A binder for this site has to cover exposed hydrophobic side chains while also satisfying the positive and negative charges around them, much of this on loops. The target is a protein tyrosine phosphatase from Chloroherpeton thalassium, and the binder is an 88-residue minibinder. Every structure and outcome here comes from computation, with no affinity measured.

Target sequence: MSFPEIVVQRRVRLLTENRRSILFICTANSIRSQIAEAIVNAKSDQLIAYSAGIRPVGFVDGRVVDVMAEIGISMDSHESKGLDEFKDKQVDISITMCGTAYAQCPYWLYDSSLSGHWGFKDVSRKGKSAFRHLRDQIQVHIQKFLVEYSPELTDEEVKALLRKHML

Starting binder: MTNLEKAKRILEIAKEDLEELKKEGDKEAIETSEYQINLTEYAIEMLEKGEPSKADLKMVAFAQKGVELHEAGDLEAYRKFMRQIPPG

Modelled complex:
Amino acid sequence: MSFPEIVVQRRVRLLTENRRSILFICTANSIRSQIAEAIVNAKSDQLIAYSAGIRPVGFVDGRVVDVMAEIGISMDSHESKGLDEFKDKQVDISITMCGTAYAQCPYWLYDSSLSGHWGFKDVSRKGKSAFRHLRDQIQVHIQKFLVEYSPELTDEEVKALLRKHML
Amino acid sequence: MTNLEKAKRILEIAKEDLEELKKEGDKEAIETSEYQINLTEYAIEMLEKGEPSKADLKMVAFAQKGVELHEAGDLEAYRKFMRQIPPG
């Protein structure tokens, strides 16, 4: 293995859109993690976002669909899904978004990814205005993270950034 | 039954069972039931406006399976099925 060949391969990957993946995790994958996935994919070309649930419900909350449409983001391609879909995939960054997800996230994901926690309140039993507020809170938090993120950051720098933005 | 009629039936059954769940005191079951009620109330609102999302229709289809268990007289199967929806 020669050093120049490795360097060329890494540069080609960076230049050809080998973006880090970021996986957002909540319990049902119907509200918080769906909002976060949609916002990152709409606002960044430097990360590819996905989402999953510890116990996925199988559908996105209709109130999420509507509040995201208010800011021009379609949820039509989104689905509620489980962590098993990511078991054989490279997940670079994983973010838990509620205490249940934090406590129950499987060790294989913690062991294989750069982990963070961005806790947001459960609005599932509240009205649509609480969903709009949650959307705005998640959007602000993600935009603060994205301003400081770049694909050139090392894994240690990403870990430090995740600690800085911990919620 | 139309999707609106289904959603109204889903809501009726969920509200009746919530009152029993409150007497039993299982906080997690109560929270799950309250979430389902809120989802269903929203789906009804959107169906009445003629503007349901695909997500609203998927939720109605899922919950209708639970209603079918309840209508078959199997309250325990209904509750087990509906407990698959955790607080979001």

Each trial mutates the reference, the best design so far, and is compared with it. Mutations always refer to the binder.

Trial 1, Leu39Glu+Asp56Asn, gives a large predicted loss. Leu39, in helix 2, lies against the target's Phe59 and Asp61, while Asp56, in helix 3, only grazes target Gly62. The variant cannot be placed reliably. A carboxylate beside Asp61 may be repelled, but either mutation could be responsible.

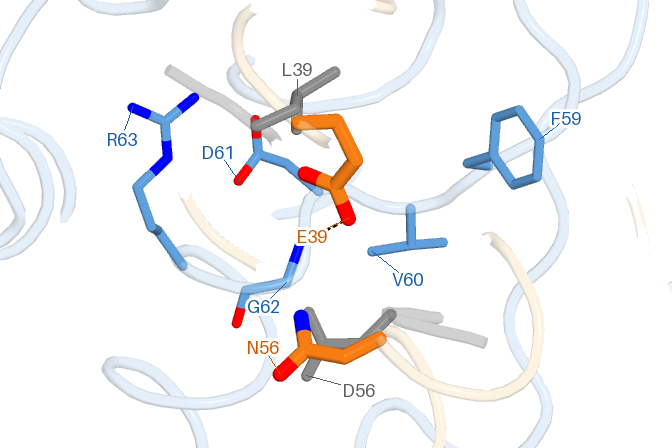
Leu39Glu+Asp56Asn near target Phe59, Asp61 and Gly62, with old side chains gray, new ones orange and target residues blue. Throughout, dashed lines are the polar contacts of just the one model drawn; the discussion ignores those that don't recur across predictions.

With Glu34Ala+Tyr42Leu, trial 2 is expected to be a much weaker binder. Both sit in helix 2. Glu34 forms a salt bridge with target Arg125, and Tyr42 rests on the target's Gly62, Arg63, Asp66 and Lys128, hydrogen bonding to the last two. Neither replacement can supply those polar interactions, and no convincing complex emerges.

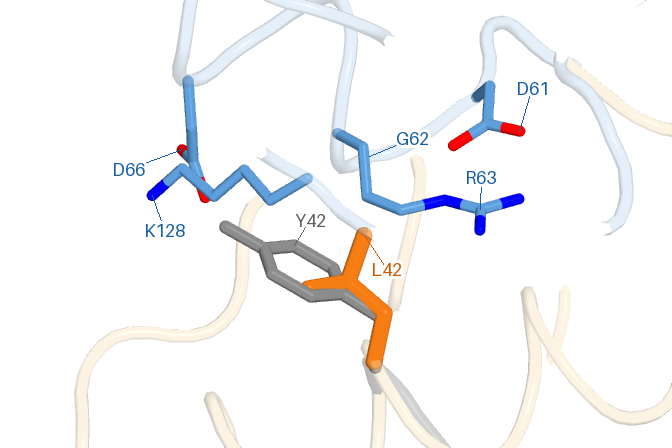
Tyr42Leu, laid onto the reference pose, near target Arg63, Asp66 and Lys128.

In trial 3, Tyr42Met+Gly88Lys, the modelled interaction gets far weaker. Methionine lacks the tyrosine's ring and hydroxyl, and lysine adds positive charge where the terminal Gly88 backbone hydrogen bonds to target Arg32. Either could explain the uncertain placement.

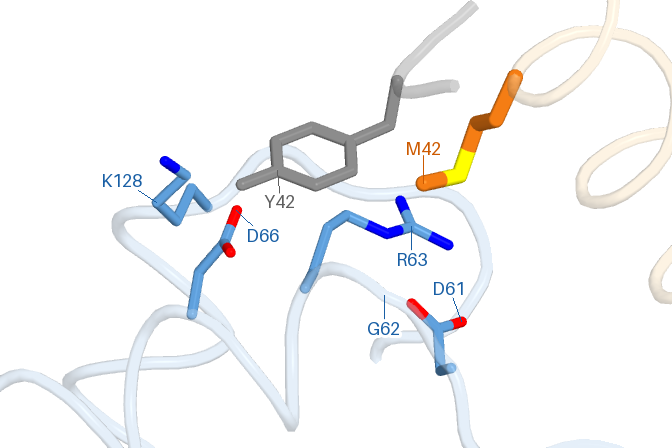
Tyr42Met near target Arg63, Asp66 and Lys128.

Trial 4, Ser53Leu+Met59Ile, brings a large predicted loss. Ser53, in the loop before helix 3, touches target Val65, and Met59, within that helix, meets target Phe59. Both replacements are hydrophobic like these partners, yet the binding mode is unresolved, so shape may be the obstacle.

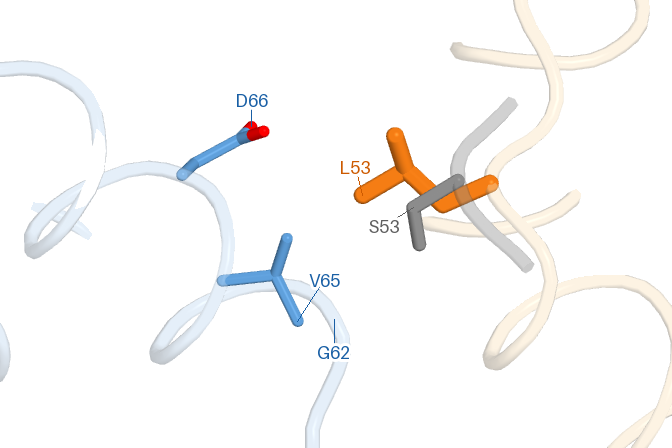
Ser53Leu near target Gly62, Val65 and Asp66.

Met59Tyr, in trial 5, is expected to be a weaker binder. Tyrosine touches target Phe59 just as methionine does, so the contacts do not explain the result. A flexible chain may fit that ring better than a branched or aromatic one.

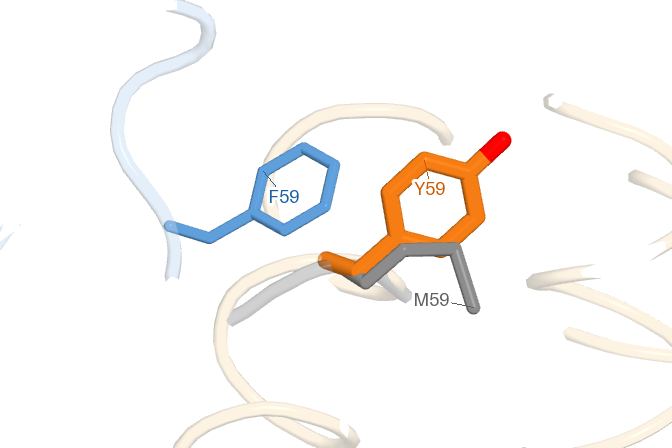
Met59Tyr beside target Phe59.

Trial 6 tests Asp56Gln alone, and the modelled interaction gets much weaker. The aspartate's faint contact with target Gly62 hardly explains why the variant has no dependable pose. Its charge may matter, since the asparagine of trial 1 also removes it.

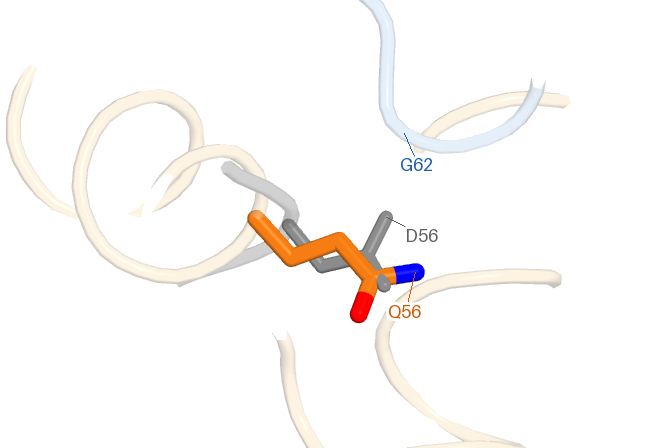
Asp56Gln beside target Gly62.

For trial 7, Glu31Phe+Met46Leu, the predicted loss is large. Both lie in helix 2, where Glu31 pairs with target Arg125 and Met46 brushes target Asp66. The complex becomes uncertain, plausibly because phenylalanine cannot form the salt bridge, though the leucine may contribute.

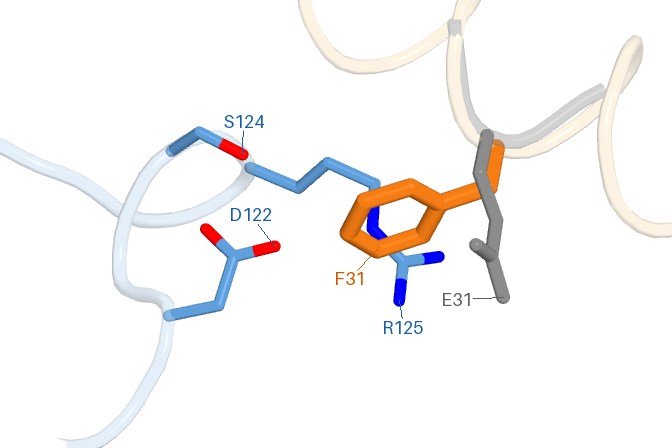
Glu31Phe, laid onto the reference pose, near target Asp122, Ser124 and Arg125.

Trial 8, Asn38Glu+Ile85Tyr, weakens the modelled interaction. In helix 2, Glu38 still touches target Arg125 but lacks the asparagine's hydrogen bond to its backbone. In the tail, Tyr85 meets target Pro56, whereas isoleucine meets Val57. Binder Glu28 gains a salt bridge to target Arg55, but binder Glu31 leaves Arg125 and binder Ala55 leaves target Val60, apparently a poor exchange.

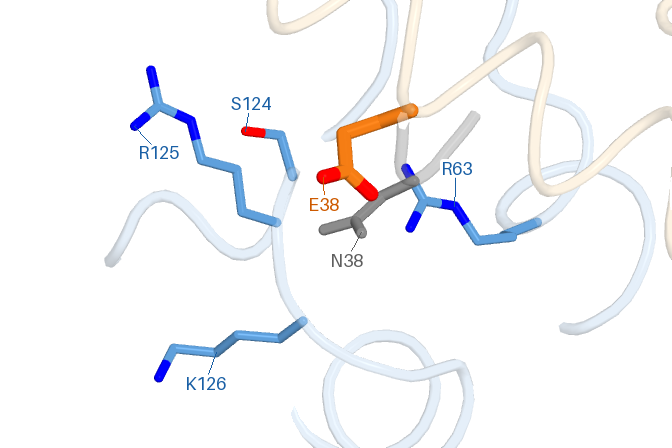
Asn38Glu near target Arg63 and Arg125.

Asn38Tyr+Asp56Gln makes trial 9 a much weaker binder by prediction. A bulky ring replaces the amide that bonds to the target's Arg125 backbone, and no trustworthy pose results. Asp56Gln does this by itself, so little can be inferred about the tyrosine.

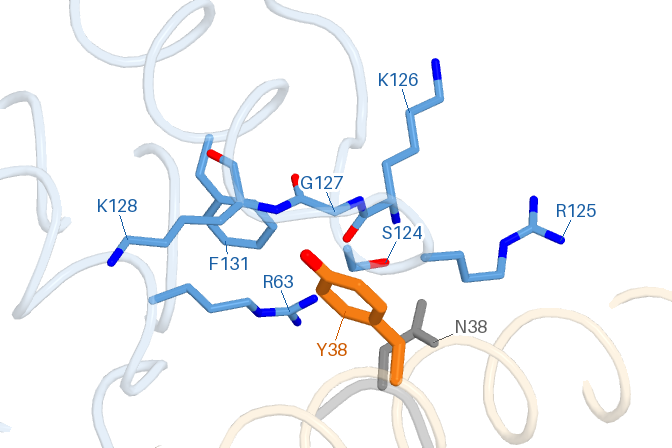
Asn38Tyr, laid onto the reference pose, near target Arg63, Arg125 and Lys128.

Trial 10, Tyr42Arg+Pro87Thr, shows a large predicted loss. Arginine could pair with target Asp66, but would also face the positive Arg63 and Lys128. Pro87, lightly touching the target's Asp122 and Ser124, may stiffen the tail. With the variant's position undetermined, both explanations remain open.

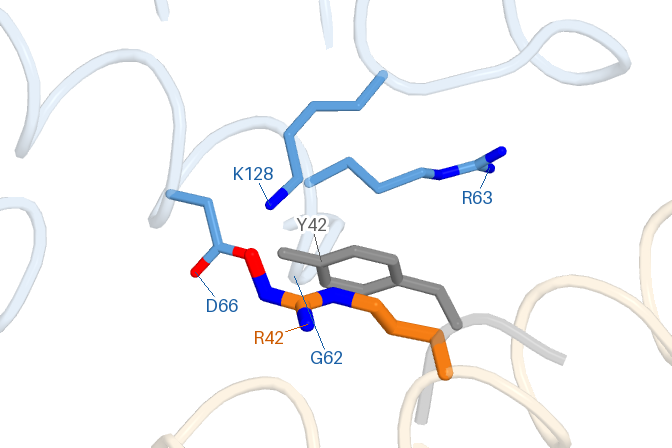
Tyr42Arg near target Arg63, Asp66 and Lys128.

In trial 11, Ser53Glu+Phe62Trp, the modelled interaction weakens sharply. Glutamate puts a charge by target Val65, and tryptophan enlarges the helix 3 ring that rests on target Phe59. No reliable arrangement is found. As in trial 4, position 53 may be short of room, but it is not tested alone.

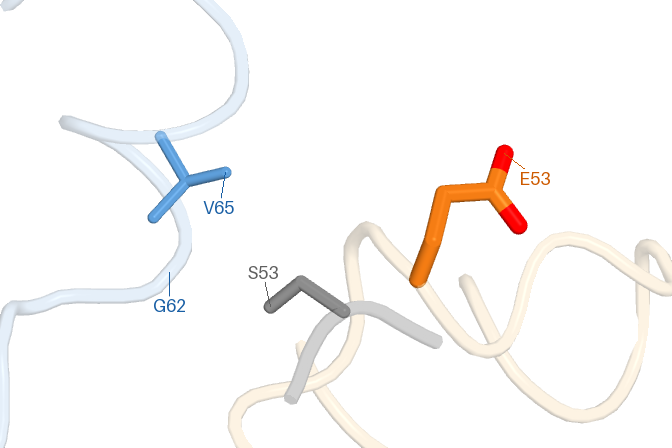
Ser53Glu near target Gly62 and Val65.

Trial 12, Tyr35Arg+Tyr42Lys, is expected to bind far more weakly. Tyr35, in helix 2, hydrogen bonds to the target's Ser30 and Asp61 and lies against its Ile31 and Ser124. Exchanging both rings for flexible cations near target Arg63 probably costs packing and adds repulsion, and the docking is left unsettled.

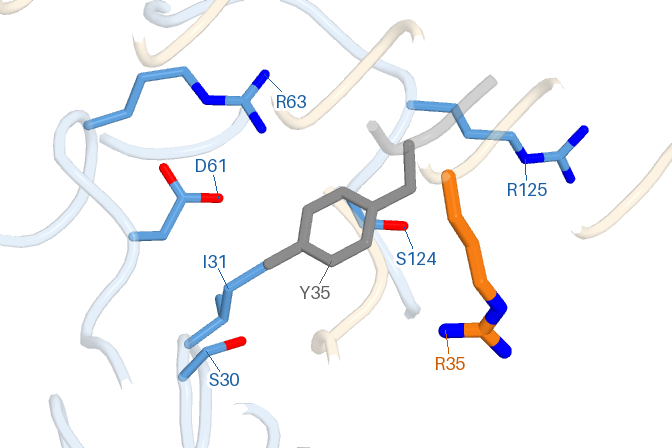
Tyr35Arg, laid onto the reference pose, near target Ser30, Asp61 and Arg63.

Trial 13, Ile13Phe, gives a predicted gain. Neither side chain at this helix 1 position has lasting contact with the target, and binder Lys58 stops touching target Phe59. The contacts offer no explanation, though the ring might improve packing within the binder. This variant becomes the reference.

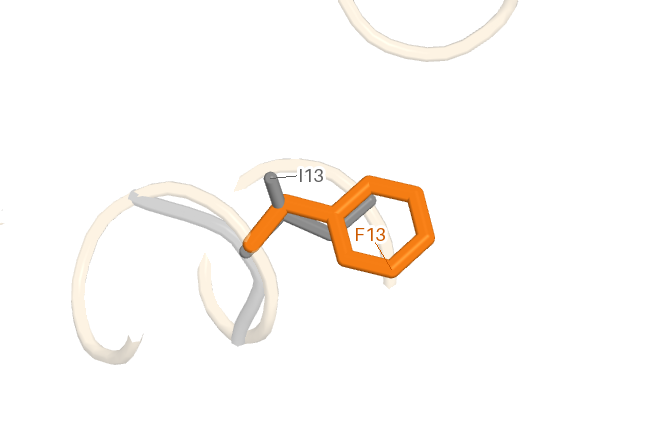
Ile13Phe, with no target residue close enough to draw.

With Leu39Tyr, trial 14 leaves the modelled interaction about the same. Tyrosine keeps the contacts with the target's Phe59 and Asp61 and reaches Gly62, hydrogen bonding to its backbone. Meanwhile binder Tyr42 loses packing against Gly62 and Asp66, and its hydrogen bond to target Lys128. These effects seem to cancel, and the reference stays.

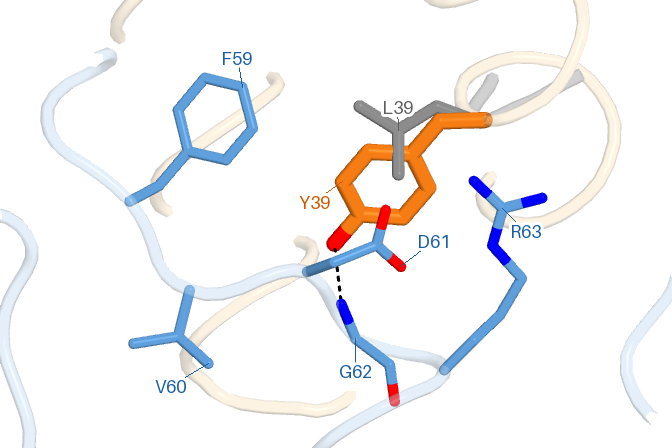
Leu39Tyr near target Phe59, Asp61 and Gly62.

Ala55Ile, in trial 15, produces a predicted loss. In helix 3, alanine touches target Val60, while isoleucine also reaches the target's Phe59, Val65 and Met75. The binder shifts, gaining contacts through its Glu28 and Tyr35, but its Glu31 loses hold of target Arg125 and its Glu34 no longer packs there. The extra bulk seems to buy local contact at the expense of the charged patch.

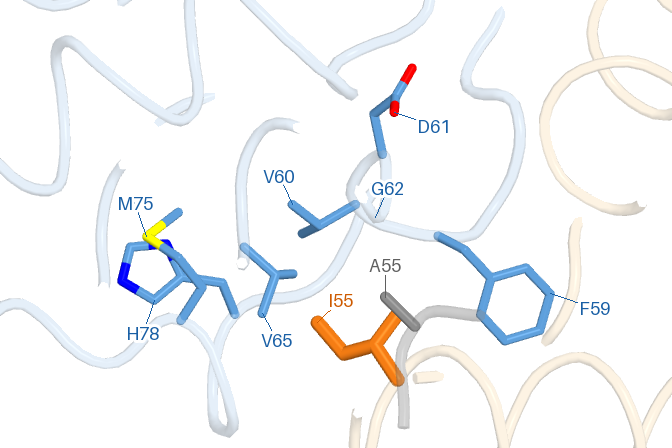
Ala55Ile near target Phe59, Val60, Val65 and Met75.

In trial 16, Asn38Ser+Leu39Tyr, the modelled interaction gets stronger. Serine keeps a hydrogen bond to target Arg63 that asparagine makes in the current reference, and still touches target Arg125, though without the backbone bond. Tyr39 again bonds to target Gly62, and binder Tyr42 again loses Gly62 and its Lys128 bond, but now stays packed against Asp66. Since Leu39Tyr alone is neutral, serine makes the difference in this setting, perhaps by leaving the tyrosines more room. Both mutations enter the reference.

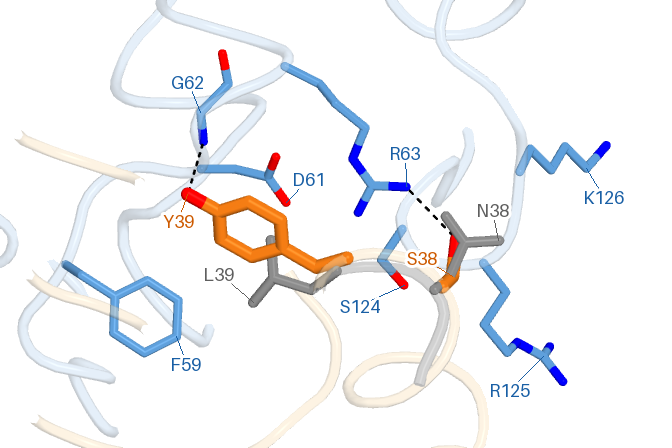
Asn38Ser+Leu39Tyr near target Phe59, Gly62, Arg63 and Arg125.

Trial 17, Met46Lys+Ala55Ser, is expected to be a stronger binder. Lysine turns a glancing contact with target Asp66 into a salt bridge. Serine, much smaller than the isoleucine of trial 15, sits against target Val60 and hydrogen bonds to its backbone, where the reference alanine only skims the surface. Binder Gly88 also gains a backbone bond to target Ser124. The mutations' contributions cannot be separated, and both are kept.

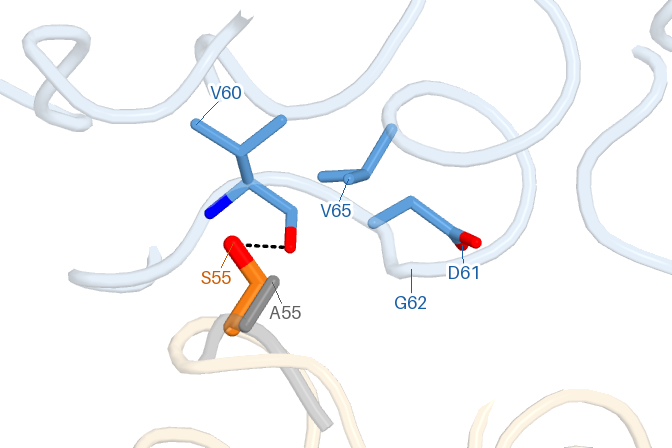
Ala55Ser near target Val60, Asp61, Gly62 and Val65.

The best design overall carries Ile13Phe+Asn38Ser+Leu39Tyr+Met46Lys+Ala55Ser, with a confidently modelled interface and a large predicted gain over the start.

Final binder: MTNLEKAKRILEFAKEDLEELKKEGDKEAIETSEYQISYTEYAIEKLEKGEPSKSDLKMVAFAQKGVELHEAGDLEAYRKFMRQIPPG

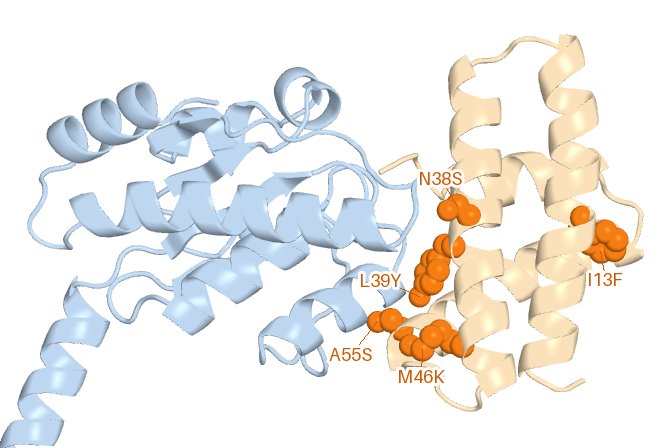
The final complex, with the target pale blue, the binder pale orange and side chains that differ from the start as orange spheres.

The predictions favor a binder whose helix 2 matches the target's charges: glutamates at 31 and 34 for Arg125, another at 28 for Arg55, and lysine at 46 for Asp66. Tyrosines at 35 and 42 combine packing with hydrogen bonds to the target's Asp61 and Asp66, and a small serine at 38 together with tyrosine at 39 serves its Arg63 and Gly62. In helix 3, the favored design has serine at 55 for the target's Val60 backbone, with methionine at 59 and phenylalanine at 62 covering target Phe59. Its tail keeps Ile85, Pro86 and Gly88 against the target's Val57, Thr27, Ala28 and Arg32. Binder Asp56 and Phe13 are also favored, despite little or no contact.

The predictions disfavor isoleucine at 55, tyrosine at 59 and glutamine at 56. Less certainly, because the evidence comes from paired mutations, they argue against replacing Tyr35 or Tyr42, enlarging Ser53, placing an acid at 38 or 39, and removing the glutamates that hold target Arg125.